# Side-chain swaps in a nanobody designed against a Francisellaceae HIT domain-containing protein

The target was a HIT domain-containing protein from Francisellaceae.

Target sequence: MFKLDSRLAADTFEVCEHLDCKILVMNNSIVPWFIVVPFTDRTEWYQLDDSQQYNINKIINKLSDFIVKEYNADKLNVATIGNVVRQMHIHVVGRFESDPVWPAPVWGNIEPKAYTDQEKNKLREKVRSIF

Starting nanobody (VHH), numbered sequentially rather than by an antibody scheme: QVQLQESGGGSVQAGGSLRLSCVASGSSISIYVVDWYRQAPGKQRELVAGIFLGGGTRYGDFVKGRFTISRDNAKNTVYLQMDSLKPEDTAVYYCAARYPEFDYSDPDYWGHGTQVTVSS

Co-folded model of the target and the binder:
Amino acid sequence: MFKLDSRLAADTFEVCEHLDCKILVMNNSIVPWFIVVPFTDRTEWYQLDDSQQYNINKIINKLSDFIVKEYNADKLNVATIGNVVRQMHIHVVGRFESDPVWPAPVWGNIEPKAYTDQEKNKLREKVRSIF
Amino acid sequence: QVQLQESGGGSVQAGGSLRLSCVASGSSISIYVVDWYRQAPGKQRELVAGIFLGGGTRYGDFVKGRFTISRDNAKNTVYLQMDSLKPEDTAVYYCAARYPEFDYSDPDYWGHGTQVTVSS
Repeated sequence: MFKLDSRLAADTFEVCEHLDCKILVMNNSIVPWFIVVPFTDRTEWYQLDDSQQYNINKIINKLSDFIVKEYNADKLNVATIGNVVRQMHIHVVGRFESDPVWPAPVWGNIEPKAYTDQEKNKLREKVRSIF
Repeated sequence: QVQLQESGGGSVQAGGSLRLSCVASGSSISIYVVDWYRQAPGKQRELVAGIFLGGGTRYGDFVKGRFTISRDNAKNTVYLQMDSLKPEDTAVYYCAARYPEFDYSDPDYWGHGTQVTVSS
């Protein structure tokens, strides 16, 4: 049975599930920051079968397009890290030349700023509509 | 693995100043987000200050500009300058290091703490 890692759960809020993935948002409103968590016990991208990779890639592409159109992002950062949380999760982060840590990566550099409940609900509605 | 050792605590009159040091060994302090926490008797541990990889800082609301966190990578040390101390600042102060991926989970490494006592 799939169970979301407790560190991921603590730092995020869920938007929806699609194509056997949870789609989460990092609870930091300074940049649009999604996390895709596929329903798998595999820890590495290359271990996924082709259909899983294809489905995850479709989600990444839709989130990327949403970020660019909705926020007018200057760049996307798409990454897997997993050095602490081994459960596979893919970050999709909108970046701006004006964001407070440009051009550094956000990990370990950006001050947390939580979404309000209203902001979370609005974002859920918008993101659910792209799937 | 990193080991953290705090120093610089002690007794001081209200309005006084102290400078706490957190010396790291076993790895470079520069690869962690480093926080200072404090815990007074009967209270929960609370964030005092933090310093991010790129040098950005954060402070607990109660700090109100009185404390300054800084880092000296050459000495593998993080400092907490505490000015305008009040009796309610009396606590054990802890240095903590965490991996950069997470903001809301507990720190990964803790120092042993240093006592700060502020008398009226």

Nothing was measured experimentally: all structures and effects on binding are computational predictions.

## CDR3 and CDR2 at target Arg7, Asp11 and the Gly108 loop

The first mutant carried Tyr104→Ile/Asp108→Leu, both in CDR3. Binder Tyr104 had rested against target Asp11, Asn27 and Pro112, with hydrogen bonds from its backbone to Asp11 and from its side chain to the Asn27 backbone. Binder Asp108 had formed a salt bridge with target Arg7. The predicted grip on the target loosened, so the starting sequence remained the working design. Ile104 touched only Asp11, Leu108 found no stable partner, and binder Ser105 lost contact with Arg7. The missing salt bridge, the missing hydrogen bonds or both were probably responsible.

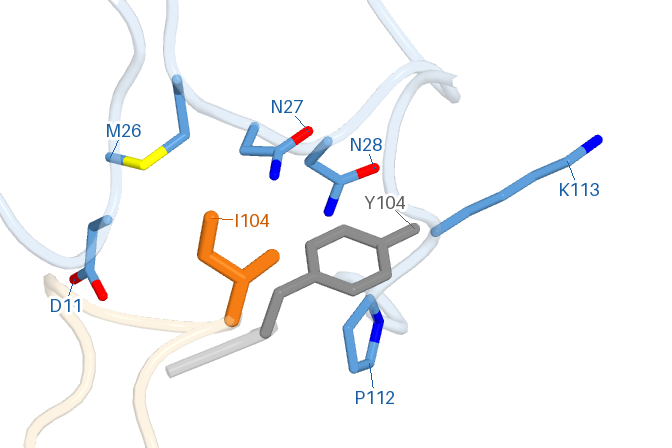
Tyr104→Ile near target Asp11, Asn27 and Pro112, with the old binder overlaid on the new pose, the old side chain gray, the new one orange and target residues blue. Throughout, dashed lines are the polar contacts of just the one model drawn; the text counts only contacts that most of the models share.

Leu53→Asn/Asp103→Lys altered CDR2 and CDR3 together. Binder Leu53 had lain against target Gly108, their backbones hydrogen-bonded, while Asp103 had touched target Pro112 and bonded through its backbone to Asp11. With these swaps, engagement was expected to be impaired, and neither was kept. The mutant could not be placed reliably on the target, leaving no contacts to explain the decline.

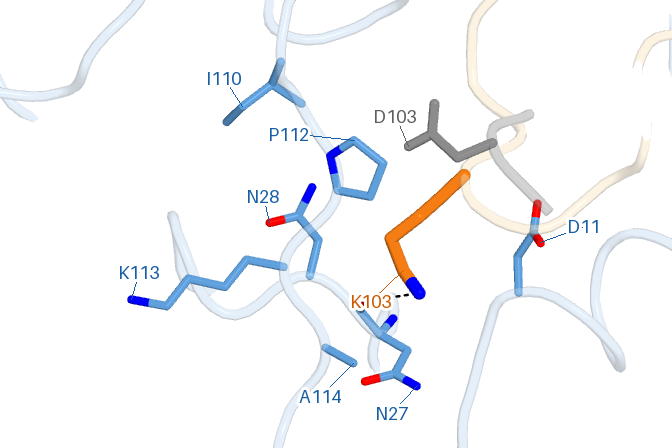
Asp103→Lys with target Asp11, Asn28, Ile110 and Pro112.

Gly54→Lys/Asp103→Glu lengthened the same aspartate without changing its charge and replaced a CDR2 glycine whose backbone had bonded to target Asn109. In the predictions, this binder underperformed the working design and was set aside. Its position on the target was also uncertain, and the cost could not be assigned to either swap.

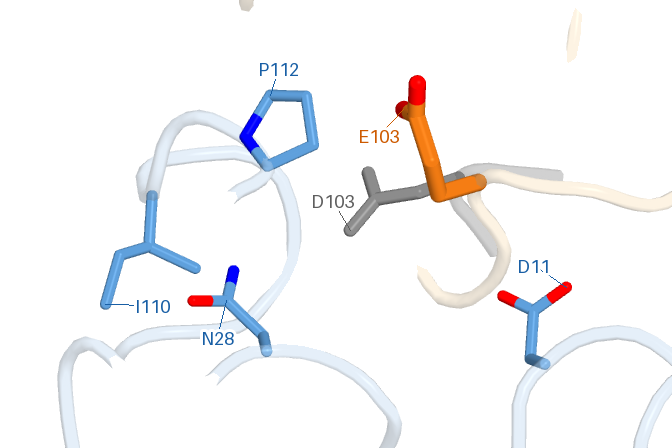
Asp103→Glu with target Asp11, Asn28, Ile110 and Pro112.

## Binder positions facing target Gly108 to Pro112

Val33→Ile/Asp103→Gly enlarged a CDR1 residue that touched target Gly108 and removed the aspartate side chain beside target Pro112. Computed binding was about the same, and the working design stood. Ile33 still met Gly108, whereas Gly103 only grazed Pro112. Binder Tyr104 gained contact with target Ile110 but lost its packing against Asp11 and its bond to Asn27, and Ser105 left target Arg7. The aspartate side chain therefore seemed dispensable, unless Ile33 compensated for it.

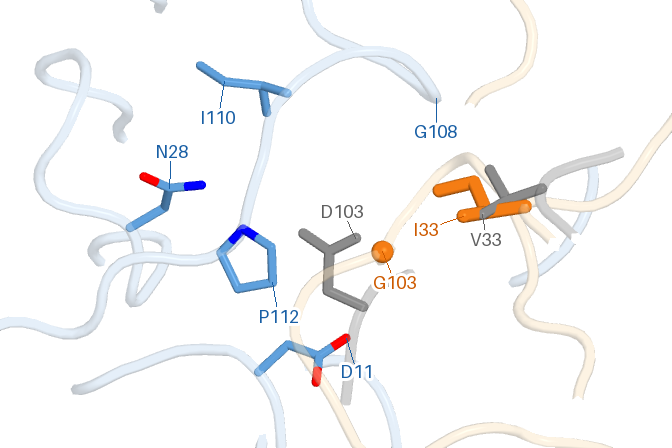
Val33→Ile/Asp103→Gly with target Asp11, Gly108, Ile110 and Pro112.

Arg58→Val replaced a CDR2 residue that had only brushed target Glu111 and Pro112. With valine introduced, predicted affinity held steady, and the swap was not retained. Val58 settled against Glu111 and binder Glu101 reached target Val84, while the Tyr104 bond to target Asn27 and the Ser105 contact with target Arg7 disappeared. The arginine's positive charge apparently contributed little, despite the nearby glutamate.

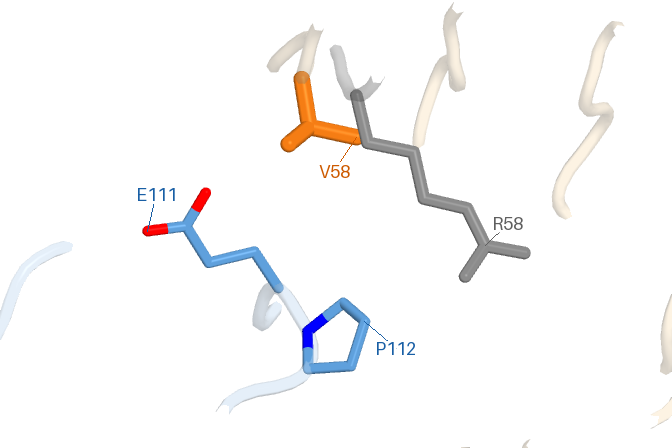
Arg58→Val with target Glu111 and Pro112.

## CDR3 between target Asp11, Met26 and Val84

Asp103→Phe/Tyr104→Arg changed neighboring binder residues that had each touched target Pro112 and made backbone hydrogen bonds to Asp11. Together, the swaps did not appreciably alter modeled affinity and were not carried forward. Phe103 lay against target Met26, Asn28, Trp33 and Ile110, while Arg104 touched Asp11 without a salt bridge. Both backbone bonds were gone, as was the Ser105 contact with target Arg7. New packing on a largely hydrophobic patch may have offset these losses.

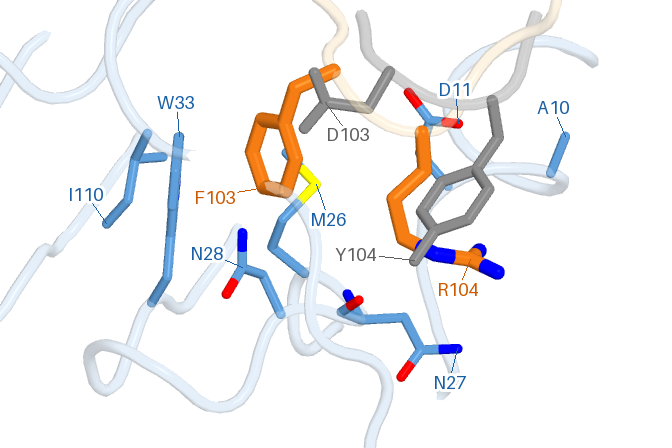
Asp103→Phe/Tyr104→Arg with target Asp11, Met26, Asn28, Trp33 and Ile110.

Phe102→Leu/Asp103→Pro again replaced the aspartate, along with a ring that had contacted target Arg7, Val84 and Val85. The computed grip neither tightened nor loosened, leaving the working design unchanged. Leu102 kept Arg7 and Val85 but not Val84, Pro103 skimmed target Asp11 and Met26, and Ser105 parted from Arg7. Binder Glu101 gained contact with target Gly82 and a hydrogen bond to the Asn83 backbone, which possibly made up the difference.

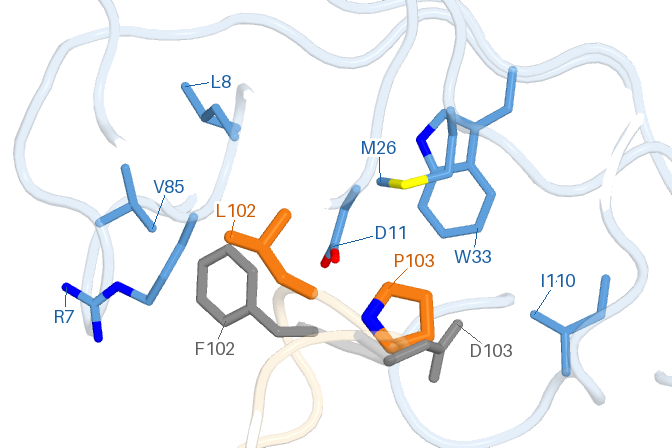
Phe102→Leu/Asp103→Pro with target Arg7, Asp11, Met26 and Val85.

Tyr99→Phe removed the hydroxyl from a binder ring that leaned on target Val84. Engagement was expected to be preserved, and the working design kept its tyrosine. Phe99 made the same contact, suggesting that the ring mattered more than the hydroxyl against this nonpolar partner.

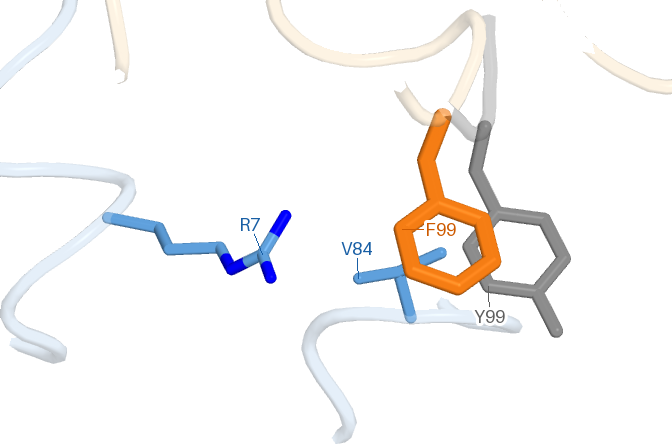
Tyr99→Phe with target Arg7 and Val84.

## CDR2 at target Asn109 and CDR3 at the Arg7–Asp11 helix

Phe52→Ala/Asp108→Leu removed a CDR2 ring that had spanned target Gly108, Asn109, Glu111 and Pro112, together with the binder's salt-bridge partner for target Arg7. The mutant was predicted to fall far short of the working design and was discarded. No dependable model of the complex emerged. Stripping contacts from separate parts of the site plausibly explained the large drop, but neither swap was tested alone.

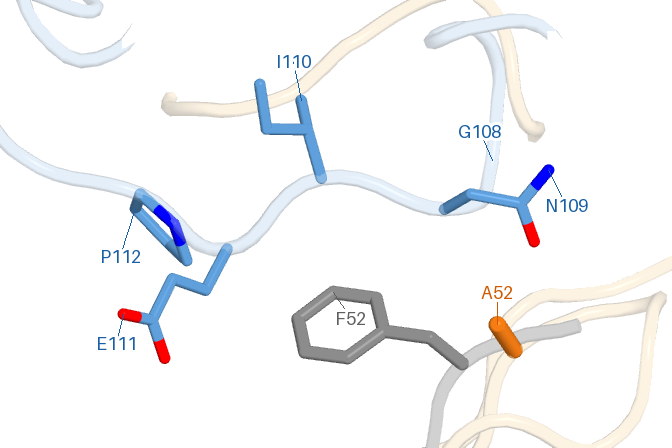
Phe52→Ala with target residues Gly108 through Pro112.

Tyr104→Leu replaced only the binder tyrosine that had contacted target Asp11, Asn27 and Pro112. The swap helped predicted binding, and this mutant became the working design. Leu104 kept those neighbors and added target Met26, although the tyrosine's hydrogen bonds and the Ser105 contact with target Arg7 were lost. Leucine may have fitted beside the methionine better than the bulkier ring did. The earlier decline with Tyr104→Ile/Asp108→Leu thus probably reflected the lost salt bridge or isoleucine's different branching, rather than a need for tyrosine.

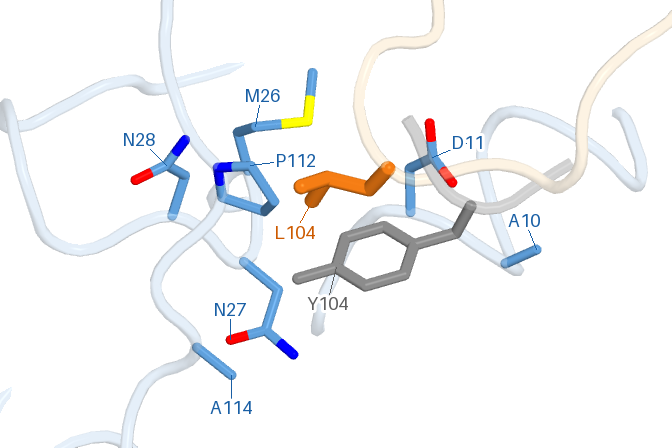
Tyr104→Leu with target Asp11, Met26, Asn27 and Pro112.

Leu53→Asn/Gly54→Tyr, made on the Leu104 background, changed the CDR2 residues whose backbones had bonded to target Gly108 and Asn109. With the pair introduced, computed affinity fell sharply, and the mutant was dropped. Its binding geometry was too uncertain to interpret. Losing the leucine's packing or replacing a flexible glycine with a large ring might have disturbed the backbone pairing.

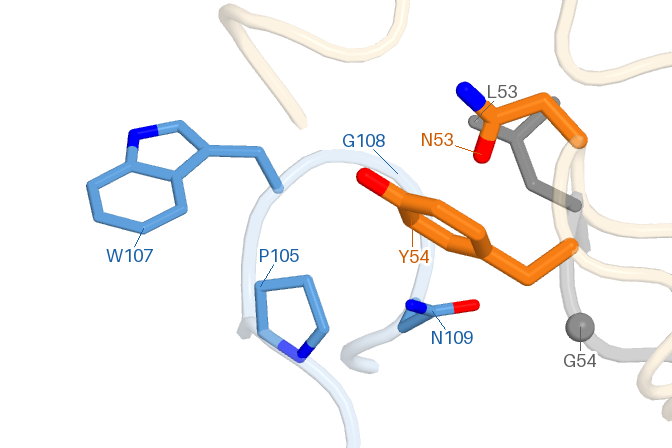
Leu53→Asn/Gly54→Tyr with target Trp107, Gly108 and Asn109.

Gly54→Leu/Asp103→Thr replaced the same glycine at target Asn109 and the binder aspartate, which in this working design bonded to the backbone of target Gly108. The change increased the binder's predicted affinity, and both swaps joined Leu104 in the working design. Leu54 preserved the backbone bond to Asn109 and added side-chain packing there, while the Thr103 backbone bonded to target Asp11. Binder Glu101 gained a hydrogen bond to target His91 and contact with both His91 and Trp107. Fuller packing by CDR2, a better-seated CDR3 or both could have produced the gain.

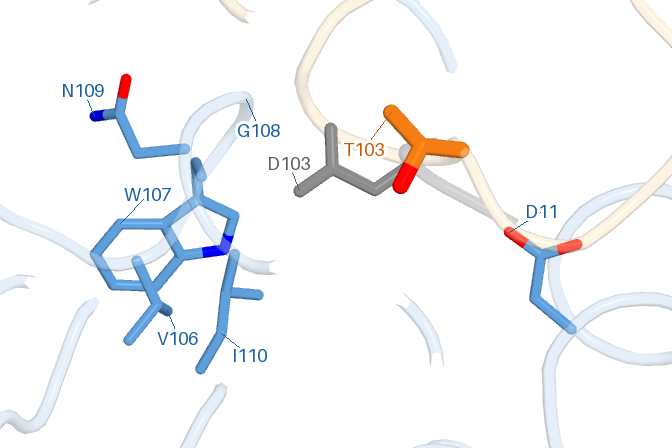
Asp103→Thr with target Asp11, Trp107, Gly108 and Asn109.

Leu54→Ser/Thr103→Lys revisited these positions, where leucine had lain against target Asn109 and the threonine backbone had bonded to Asp11. The modeled grip loosened, so Leu54 and Thr103 stayed. Ser54 kept the backbone bond to Asn109 but traded packing for a side-chain hydrogen bond, and Lys103 scarcely reached Asp11 despite their opposite charges. The binder's Leu53 backbone gained a bond to Asn109. Glu101 left target His91 and Trp107 and bonded to the Gly82 and Val84 backbones. The new hydrogen bonds apparently did not repay the contacts given up.

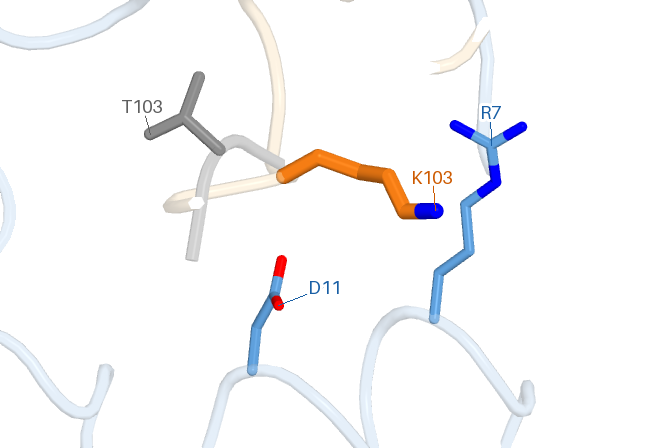
Thr103→Lys with target Arg7 and Asp11.

## CDR3 positions 102 and 104, with CDR1 and CDR2

Ile31→Phe/Leu104→Asn changed a CDR1 residue with no lasting target contact and the leucine that touched target Asp11, Met26, Asn27 and Pro112, its backbone by then bonded to Asp11. On taking both swaps, the binder was expected to engage the target more strongly, and it became the working design. Phe31 likewise had no stable partner. Asn104 gave up the wider packing but kept its contact and backbone bond with Asp11, adding side-chain hydrogen bonds to the Asp11 and Asn27 backbones. A short amide suits exposed backbone groups and offered the likelier explanation, although an indirect effect of Phe31 could not be excluded.

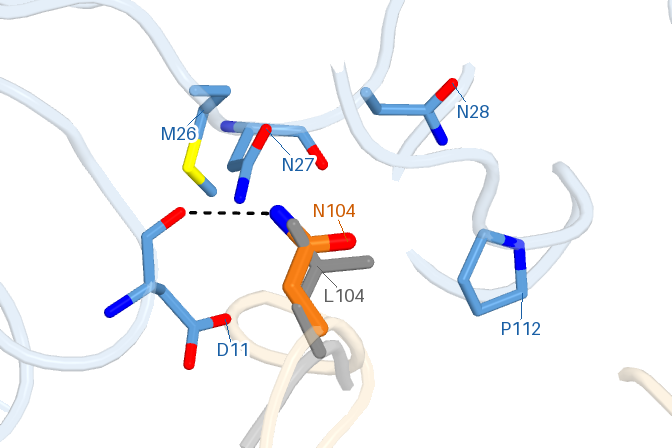
Leu104→Asn with target Asp11, Met26, Asn27 and Pro112.

Leu53→Phe/Phe102→Met replaced the binder leucine paired with target Gly108 and the ring that by then contacted target Arg7, Leu8, Asp11, Val84 and Val85, with a backbone bond to Arg7. This mutant underperformed the working design by a wide predicted margin and was rejected. Phe53 reproduced the leucine's contacts, but Met102 lost Leu8, Asp11 and the backbone bond. Binder Glu101 lost its bond to target His89 and gained contacts along Gly82 to Val84, while binder Phe52 and Arg58 parted from target Pro112 and Glu111, respectively. Methionine may have braced CDR3 less well than a rigid ring, though Phe53 could also have displaced CDR2.

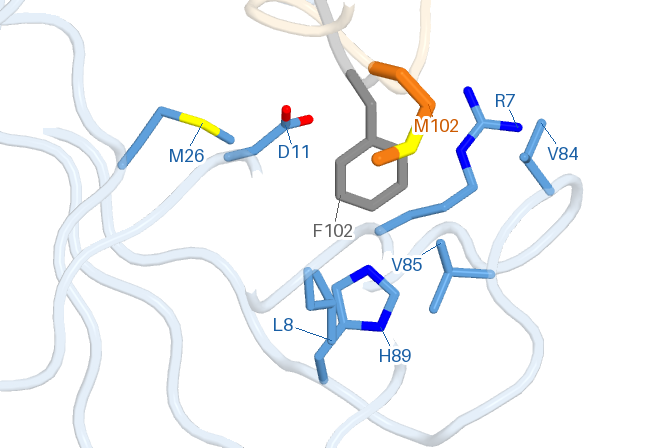
Phe102→Met with target Arg7, Leu8, Asp11, Val84 and Val85.

## The whole interface

The best design overall carried Ile31→Phe/Gly54→Leu/Asp103→Thr/Tyr104→Asn. It was predicted to bind far better than the starting nanobody, with moderate confidence in the modeled interface.

Final sequence: QVQLQESGGGSVQAGGSLRLSCVASGSSISFYVVDWYRQAPGKQRELVAGIFLLGGTRYGDFVKGRFTISRDNAKNTVYLQMDSLKPEDTAVYYCAARYPEFTNSDPDYWGHGTQVTVSS

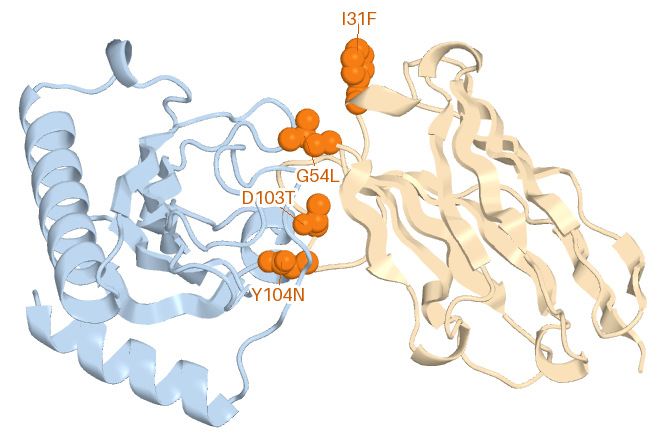
The final complex, with the target pale blue, the binder pale orange and side chains that differ from the start as orange spheres.

The predictions favored a binder that held the target's Gly108–Pro112 loop through backbone hydrogen bonds from positions 53, 54 and 100, supported by aromatic Phe52 and aliphatic Val33, Leu53 and Leu54. In CDR3, the favored arrangement placed Glu101 at target His89 and His91, the Phe102 ring between the Arg7–Asp11 helix and Val84/Val85, and acidic Asp108 at target Arg7. Compact polar residues at binder positions 103 and 104 completed the hydrogen bonding around target Asp11 and Asn27, although leucine at 104 was the only swap to improve predicted binding in isolation. Binder positions 58 and 99 tolerated valine and phenylalanine, respectively, without benefit.

The predictions disfavored every mutant that replaced binder Phe52, Leu53 or Asp108, put long charged lysine or glutamate at 103, or put lysine, tyrosine or serine at 54. Methionine at 102 also appeared in a disfavored mutant, whereas leucine there was tolerated alongside Pro103. All of these cautions came from paired swaps, so they identified combinations to avoid more firmly than individual residues.